Nanobody designs against the toxin CcdB

A tryptophan set in a loop, just past a short stretch of helix, marks the surface of CcdB considered here. CcdB is a toxin of Enterobacterales that poisons DNA gyrase, and the binder is a nanobody of 121 residues. All structures and outcomes below come from a predictive model, and real binding may differ.

Target sequence: MLKQFNVYRNPSPATSKIWPYYIIIQNDCYEDLTTRTIVPLMQNRSLSLWHRHIAPKINIEFDTWVLYAPMITNLNILKINHNDFVCNLKSARHDVVAAVDALITGI

Starting nanobody: QVQLQESGGGLEQPGGSLRLSCATSGVTSVRTLLGWYRQAPGKQRELVATFVLFNIIFYADFVEGRFTISRDNAKNTVYLQMNGLRPEDTAVYYCHALELYGFGSGSEDYWGQGTQVTVSS

The two are predicted to dock like this:
């Protein structure tokens, strides 16, 4: 139910204007944990310097979003509402792994 | 406690320029996002520009390259340089700080009192 690469709408009034969505990146083998490691998604428009290695573009349905690895964090599973579910984005696996790797190793 | 004080608003003609300033205090976390929102009469408050993390900046589409957000860490001040002003830019402009303690549920935001920008038609 809270599977890796599930995309959810961000219900938070404080943060949803910047990051409308988030994606679970935690592997399903750790499903017993009470938290899920997530990365937020932001709109595909920025006039600032950005690093494509740690913020790759991904497609959700017919729109393009930026997977923003610098904001990697966790959520308590009680805060992940099934009514906010959008899709499972297994196709993003390579981009997610590469972004996290780049953030940690600087390659 | 995070505190934000805006200044630099005023009356301007179309095509004119204004520089808004936001004096910040109590910002101790590197996970605090600083930026600008605006609210026109009868409209919802909307994002104008914000630092996301480090030097990464997000601008709203309506900015169209006319505004530039910047900061001076020595002065604890965030700026919004507004060029090419249009009547539709008329609004109260708010400095905003988003303090991230967890994605969504633990995050808190703080607002200044706002500064009025009026662009004559």
């Amino acid at each position: 139910m809270l599977k890796q690469f599930n995309v959810y709408r961000n219900p938070s009034p404080a943060t949803s204007k910047i990051w409308p969505y988030y994606i679970i990146i935690q592997n399903d083998c750790y499903e017993d944990l009470t938290t899920r490691t997530i990365v937020p998604l932001m709109q595909n428009r920025s006039l600032s310097l950005w690093h494509r290695h740690i913020a790759p573009k991904i497609n959700i349905e017919f729109d393009t979003w930026v997977l923003y690895a610098p904001m990697i964090t966790n959520l308590n599973i009680l805060k992940i509402n099934h009514n906010d579910f959008v899709c499972n984005l297994k196709s993003a696996r390579h981009d997610v792994v590469a972004a996290v790797d780049a953030l940690i190793t600087g390659i | 406690q995070v505190q934000l004080q805006e200044s630099g608003g005023g009356l301007e003609q179309p095509g004119g320029s204004l520089r808004l300033s936001c004096a910040t205090s109590g910002v101790t976390s590197v996970r605090t996002l600083l930026g600008w929102y605006r609210q026109a009469p009868g409209k919802q408050r909307e994002l104008v520009a914000t630092f996301v993390l480090f030097n990464i900046i997000f601008y709203a589409d309506f900015v169209e390259g006319r505004f530039t957000i910047s900061r001076d860490n020595a002065k604890n001040t965030v700026y919004l340089q507004m060029n090419g002003l249009r009547p539709e830019d008329t609004a109260v402009y708010y400095c905003h700080a988003l303090e991230l303690y967890g994605f969504g549920s633990g995050s808190e935001d703080y607002w200044g009192q706002g500064t009025q920008v009026t662009v004559s038609s």

Residues are numbered sequentially along each chain, not by an antibody scheme. Every edit is in the nanobody, and each design is made from the running best and compared with it. At first that is the starting nanobody, which the model cannot place on the target with confidence.

What happens when F103H puts a histidine in place of a phenylalanine in CDR3?

Result: The calculation disfavors it. Histidine keeps a flat ring but is smaller and more polar. Neither version has a dependable position on the target, so no contact can be blamed.

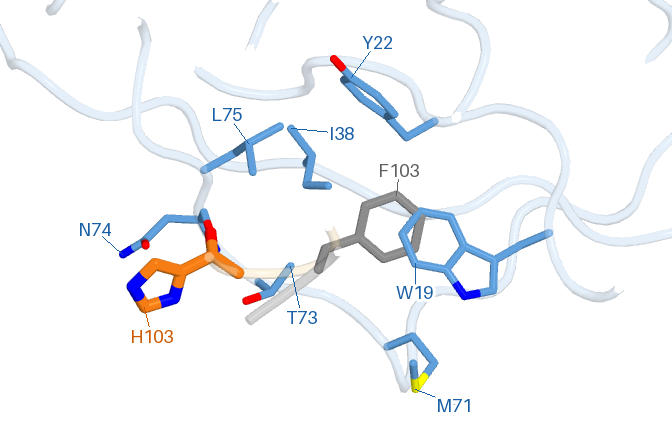
F103H near target W19, Y22, I38 and T73, with the old side chain gray, the new one orange and target residues blue. Dashes in these pictures mark polar contacts in a single prediction; the text follows the consensus of the predictions, so the two can differ.

How does G104A, at the next position in CDR3, compare?

Result: The calculation has no real preference. Alanine adds a methyl group and restricts the backbone a little, but the binding pose is as uncertain as before.

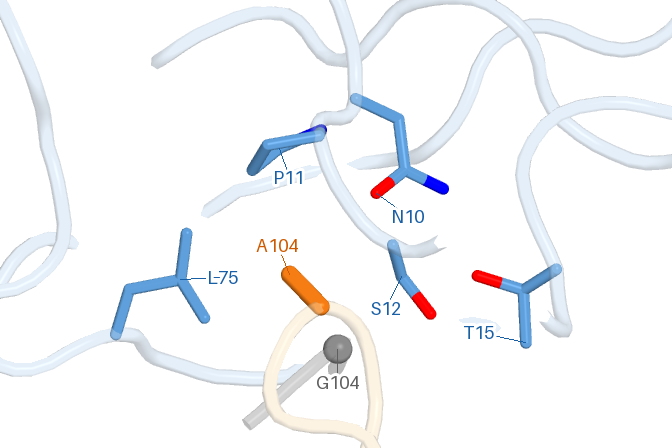
G104A with target N10, P11, S12, T15 and L75.

Y59D trades a CDR2 tyrosine for a small acidic residue. What follows?

Result: The design comes out about level with the running best. The chemical change is considerable, yet neither side chain can be assigned a reliable partner on the target.

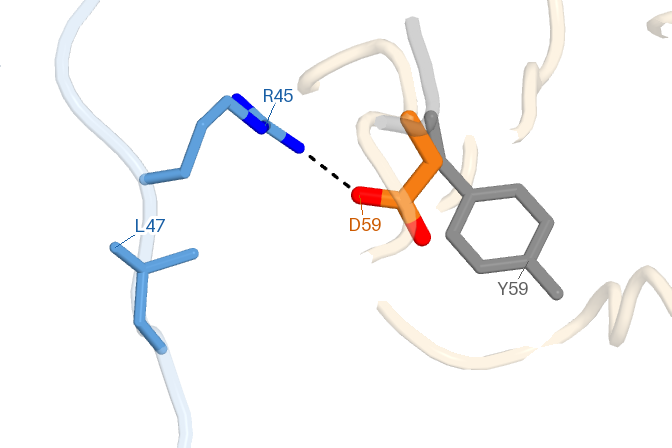
Y59D with target R45 and L47.

What about I56Y and I57Q together, replacing neighboring isoleucines in CDR2?

Result: The pair is neither favored nor disfavored. An aromatic ring and a polar amide replace aliphatic side chains, and the nanobody still finds no settled place.

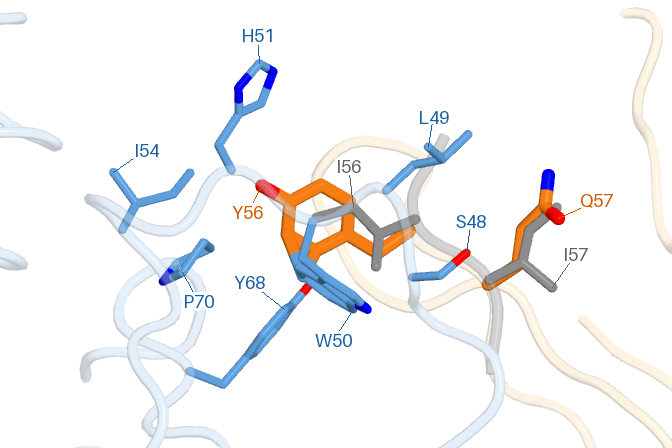
I56Y and I57Q with target residues including S48, L49, W50, H51 and Y68.

And what does I57Q do by itself?

Result: Again the calculation sees little difference, and the pose stays unresolved. Since glutamine alone is neutral, the previous design probably does not hide a gain and a loss that cancel.

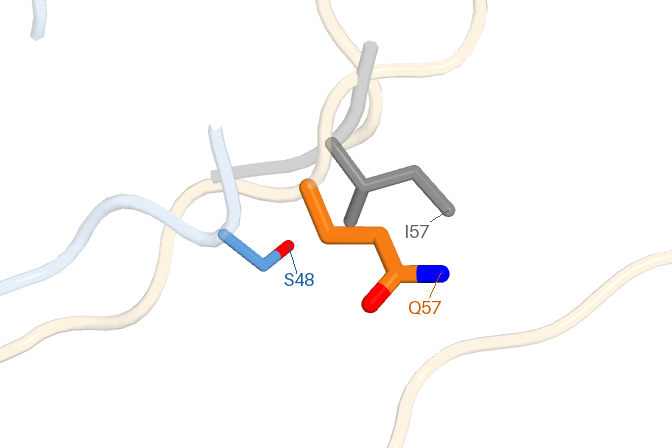
I57Q with target S48.

How does CDR3 respond to F103I combined with S107H?

Result: This design is disfavored by the calculation. It exchanges a ring for a branched side chain at 103 and adds a ring at 107. With no trustworthy pose and neither edit tried alone, the cost cannot be divided between them.

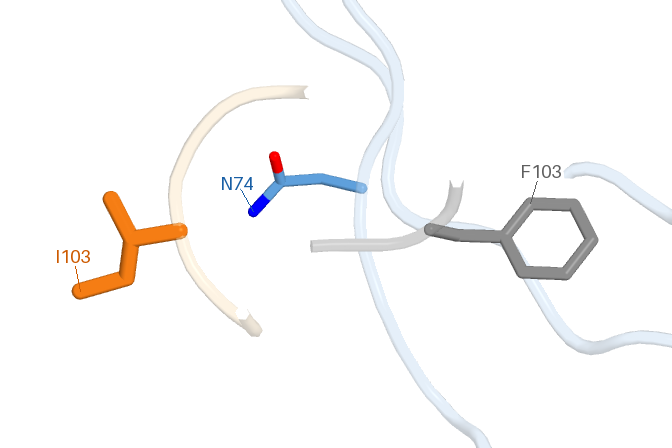
F103I near target N74, with the old binder laid onto the new pose.

What is the effect of F103P?

Result: Proline is disfavored. It removes the aromatic side chain and the backbone NH, and it stiffens the loop. There are no reliable contacts to explain the loss, though every design so far that gives up F103 has fallen behind.

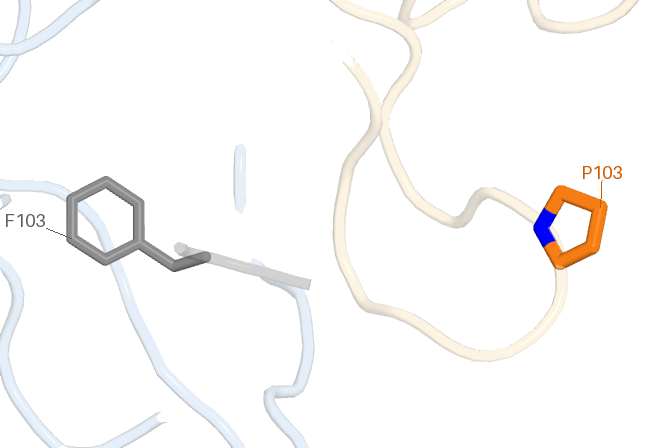
F103P with the old binder laid onto the new pose and no target residue close enough to draw.

I56V shortens a CDR2 side chain by one carbon. How does it fare?

Result: The calculation favors it, and it becomes the running best. The nanobody now has a credible pose, with V56 resting against target H51. In CDR3, F103 lies among target N10, W19, Y22, I38, P40, T73 and L75, and its backbone forms a hydrogen bond with T15. The shorter side chain may let CDR2 sit more comfortably, but the H51 contact alone hardly explains why the whole pose settles.

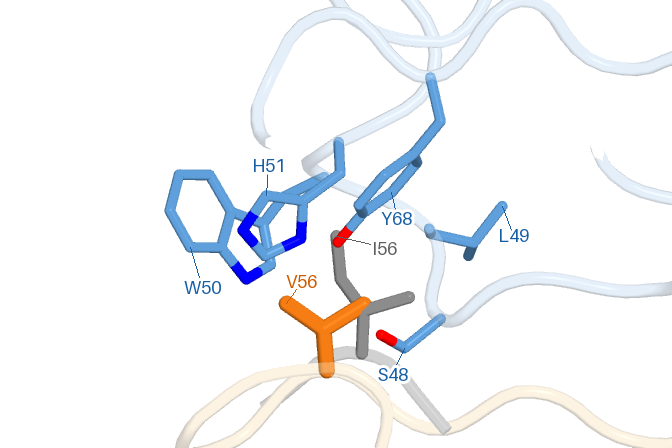
I56V with target S48, L49, W50, H51 and Y68.

With V56 carried forward, what comes of the CDR3 edits F103L and D109Y?

Result: The calculation rates the pair about the same as the running best. L103 still reaches target N10, Y22, I38 and L75 and adds a backbone hydrogen bond to S12, but it lets go of W19, P40 and T73. Y109 keeps the contact with target A14 and loses the salt bridge that D109 makes with K17.

The pose also shifts: binder L53 meets target M71, and binder F58 moves from M42 to I18, while binder Y59 loses its backbone hydrogen bond with S46. Gains and losses may offset each other. Neither edit is kept.

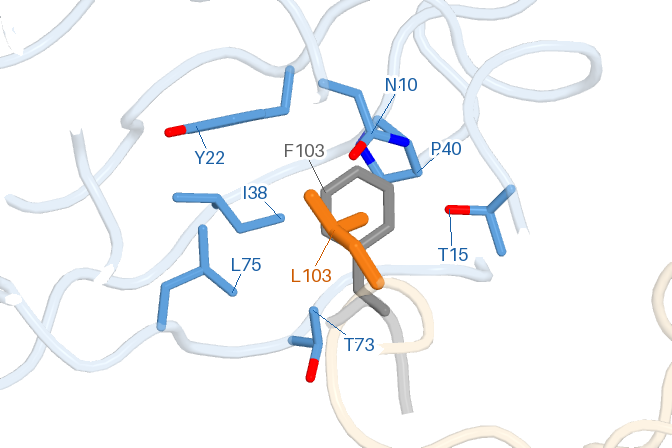
F103L with target N10, T15, Y22, I38, P40, T73 and L75.

What happens when G102N gives a CDR3 glycine an amide side chain?

Result: It is disfavored by the calculation. G102 only grazes target T15, yet with asparagine the model can no longer place the nanobody reliably. So light a contact does not account for this, and the shape of the loop leading into F103 may be involved.

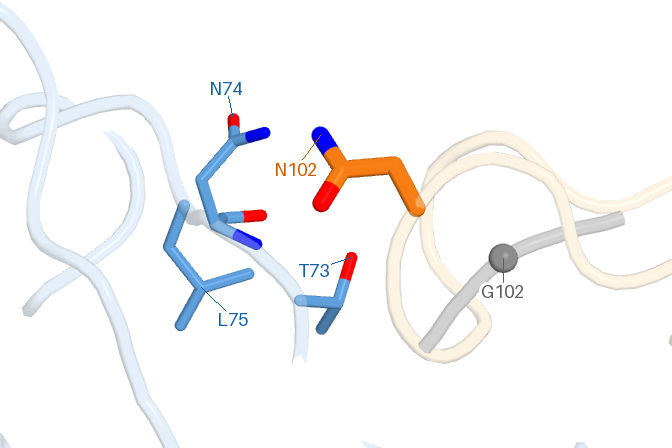
G102N with target T73, N74 and L75.

How does V52W, a much larger side chain in CDR2, perform?

Result: The calculation disfavors tryptophan here. V52 sits against target Y68, whereas the W52 design has no dependable pose. A space that suits valine is probably too tight for an indole ring.

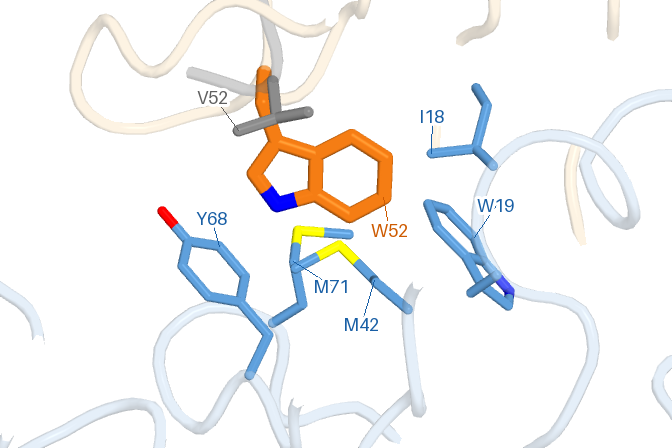
V52W with target I18, W19, M42, Y68 and M71.

N55I makes a polar CDR2 position hydrophobic. What is the outcome?

Result: There is no appreciable change. N55 has no consistent partner, and I55 merely brushes target L49, so little of its nonpolar surface seems to be used. Elsewhere binder L53 gains target M71 and binder D61 forms a salt bridge with R45, but the F58 contact with target M42, the Y59 bond to S46 and the L98 contact with T15 disappear. N55 stays.

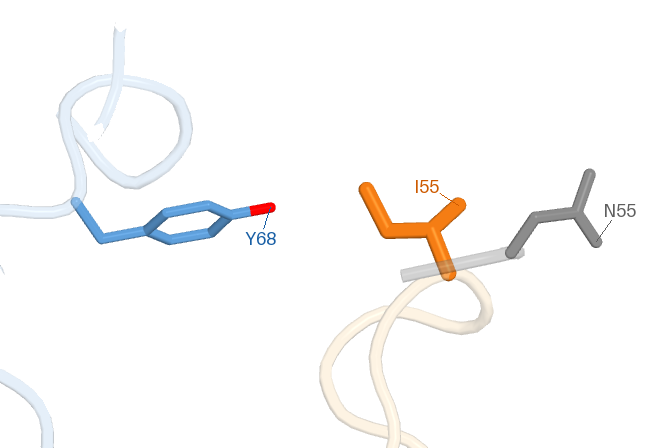
N55I with target Y68.

What does G102S, with a smaller polar side chain than asparagine, do?

Result: Serine is disfavored too. The glancing contact with target T15 gives way to an uncertain pose. In this version of the nanobody, the loop may rely on the backbone freedom of glycine.

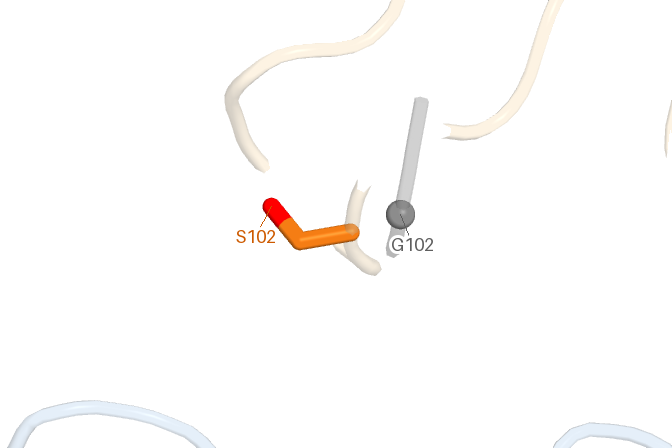
G102S, with no target residue close enough to draw.

F103W enlarges the aromatic ring in CDR3. How does the calculation respond?

Result: It disfavors the edit. The model loses its confidence in the pose, including the close fit of F103 among target W19, Y22, I38 and P40. Tryptophan may overfill this pocket. Taken with the earlier designs, this suggests a need for a nonpolar side chain of about phenylalanine's size and shape, with leucine a possible substitute.

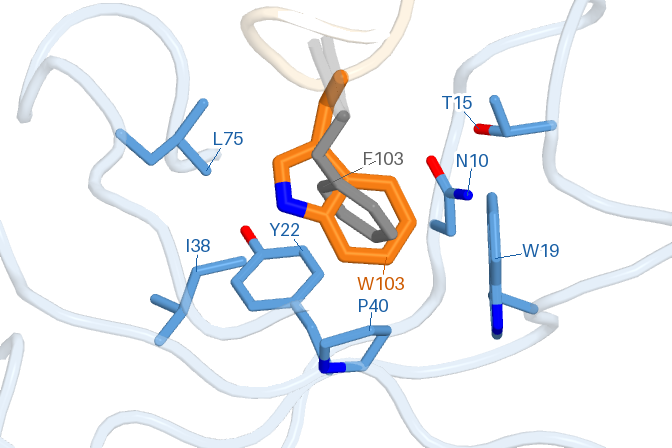
F103W with target N10, T15, W19, Y22, I38, P40 and L75.

What happens when L53N in CDR2 is combined with G102N in CDR3?

Result: The pair is favored by the calculation and becomes the running best. L53 lightly touches target Y68 and P70, and N53 keeps only the touch on Y68. N102 skims target T73 as well as T15. Binder V56 gains a contact with target L49, while F103 loses its backbone hydrogen bond to T15.

These small changes do not explain the gain. G102N alone is disfavored on the same parent, so its effect depends on context. L53N is not tried alone, leaving open whether it outweighs a cost at 102 or the two asparagines cooperate.

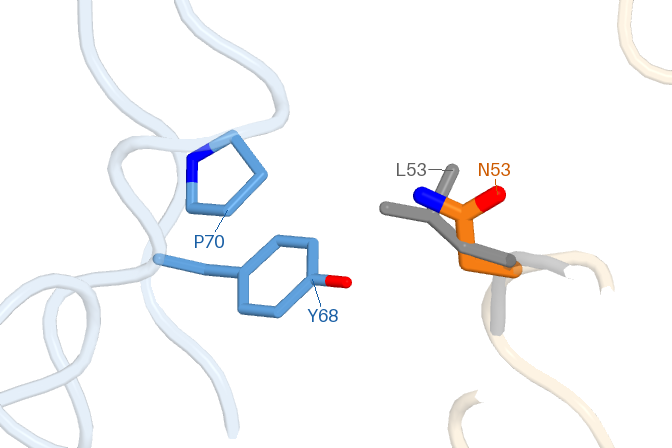
L53N with target Y68 and P70.

With N53, V56 and N102 in place, how does G104V in CDR3 fare?

Result: The calculation strongly favors it, making it the running best. G104 has only faint contact with target N10, S12 and T15, whereas V104 nestles against P11, Y22 and L75. Its branched side chain probably covers a nonpolar patch that glycine leaves open. The earlier alanine may have been too small, though it was also tested in a nanobody with no settled pose.

CDR2 adjusts as well. Binder V52 meets target W19, N53 forms a hydrogen bond with Y68, and F58 leans on K17 while leaving M42. Binder Y59 loses its backbone bond to target S46, and F103 its contact with N10.

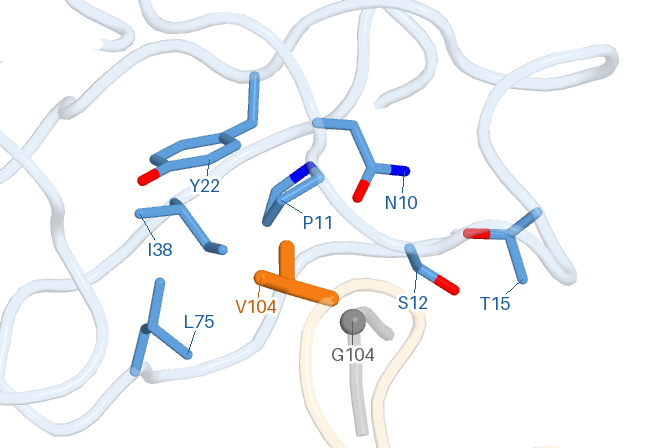
G104V with target N10, P11, S12, T15, Y22, I38 and L75.

What does V104P, another compact nonpolar residue, do at that position?

Result: Proline is strongly disfavored by the calculation. It keeps target L75, touches N10 and makes backbone hydrogen bonds with S12 and T15, but it gives up P11 and Y22. Binder V52 gains target M42, yet L100 parts from W19, F58 parts from K17, and N102 loses a hydrogen bond to the backbone of N74. The rigid ring likely reshapes CDR3 at a cost that the new bonds do not repay.

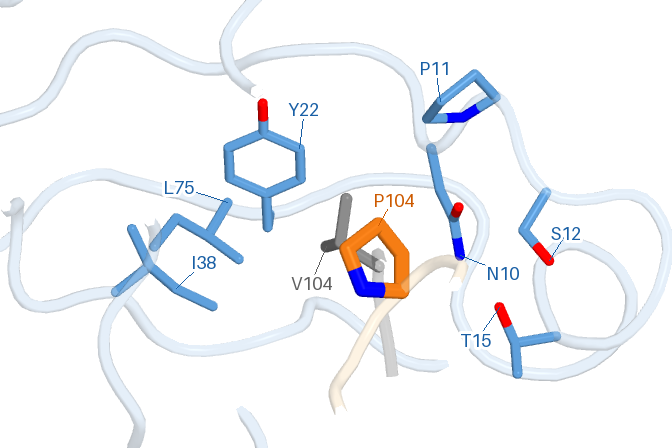
V104P with target N10, P11, S12, T15, Y22, I38 and L75.

D109E lengthens an acidic side chain in CDR3. What changes?

Result: The calculation is essentially indifferent. D109 now only brushes target A14, and E109 makes fuller contact with it. Binder F103 gains a backbone hydrogen bond to target N10, while F58 loses K17. Position 109 appears to be a tolerant edge of the interface, and aspartate is retained.

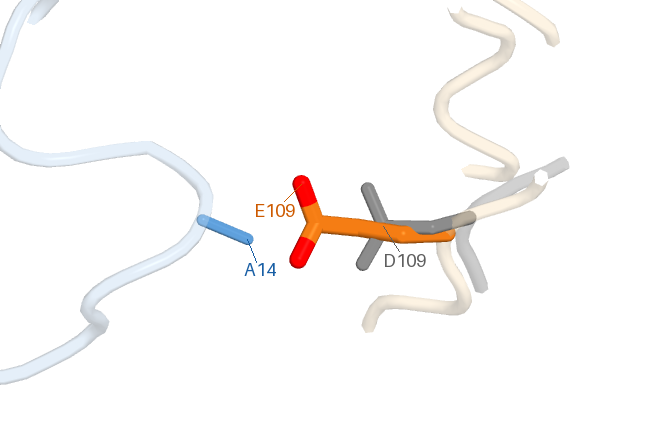
D109E with target A14.

How do V56I in CDR2 and V104P in CDR3 behave together?

Result: The combination is heavily disfavored. V56 touches target M42 and Y68 only lightly, and the restored isoleucine sits more firmly against L49 and Y68. P104 again bonds through its backbone to S12 and T15 and keeps L75 while abandoning P11 and Y22. The L100, F58 and N102 interactions are lost as before. Proline alone causes a large drop, so it is the likely cause here, and isoleucine does not rescue it.

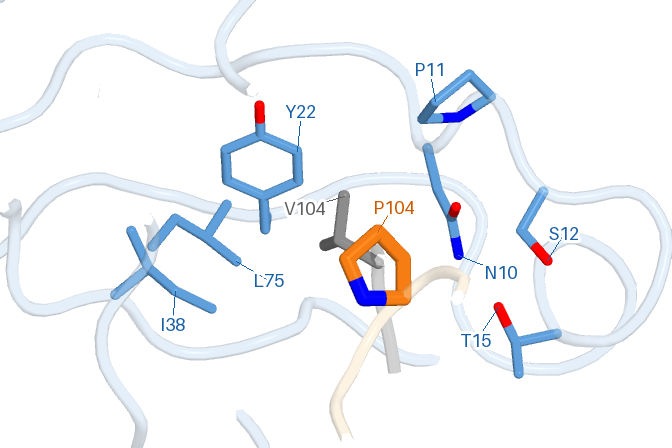
V104P, from the design that also carries V56I, with target N10, P11, S12, T15, Y22, I38 and L75.

The best design overall carries L53N, I56V, G102N and G104V. The calculation favors it by a wide margin over the start, although confidence in its predicted interface is only moderate.

Final nanobody: QVQLQESGGGLEQPGGSLRLSCATSGVTSVRTLLGWYRQAPGKQRELVATFVNFNVIFYADFVEGRFTISRDNAKNTVYLQMNGLRPEDTAVYYCHALELYNFVSGSEDYWGQGTQVTVSS

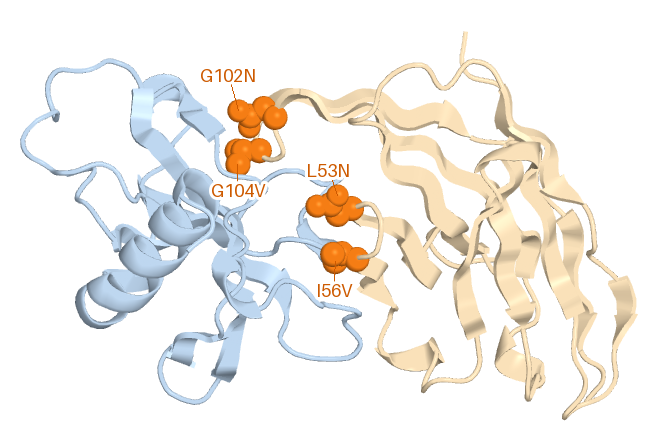
The whole final complex, with the target pale blue, the binder pale orange and the side chains that differ from the start as orange spheres.

What, then, does this target want from a binder? The predictions favor a nonpolar core built on neighboring CDR3 residues. Phenylalanine at 103 fits among target W19, Y22, I38, P40 and T73, with a backbone hydrogen bond to T15 in the final model, and valine at 104 covers P11, Y22 and L75. Target W19 is further enclosed by the aliphatic binder residues L33, V52 and L100, while binder T50 meets I18 and F58 lies against K17 and I18.

Around that core, the predictions favor valine at 56 and asparagines at 53 and 102 taken together, which form hydrogen bonds with target Y68 and the backbone of N74. Binder N55 and S105 complete the rim at target W50 and K79, and the edits tried at 55 and 109 make little difference. The choices to avoid, by these predictions, are tryptophan at 52 or 103, histidine or proline at 103, asparagine or serine at 102 as a lone edit while L53 remains, and above all proline at 104.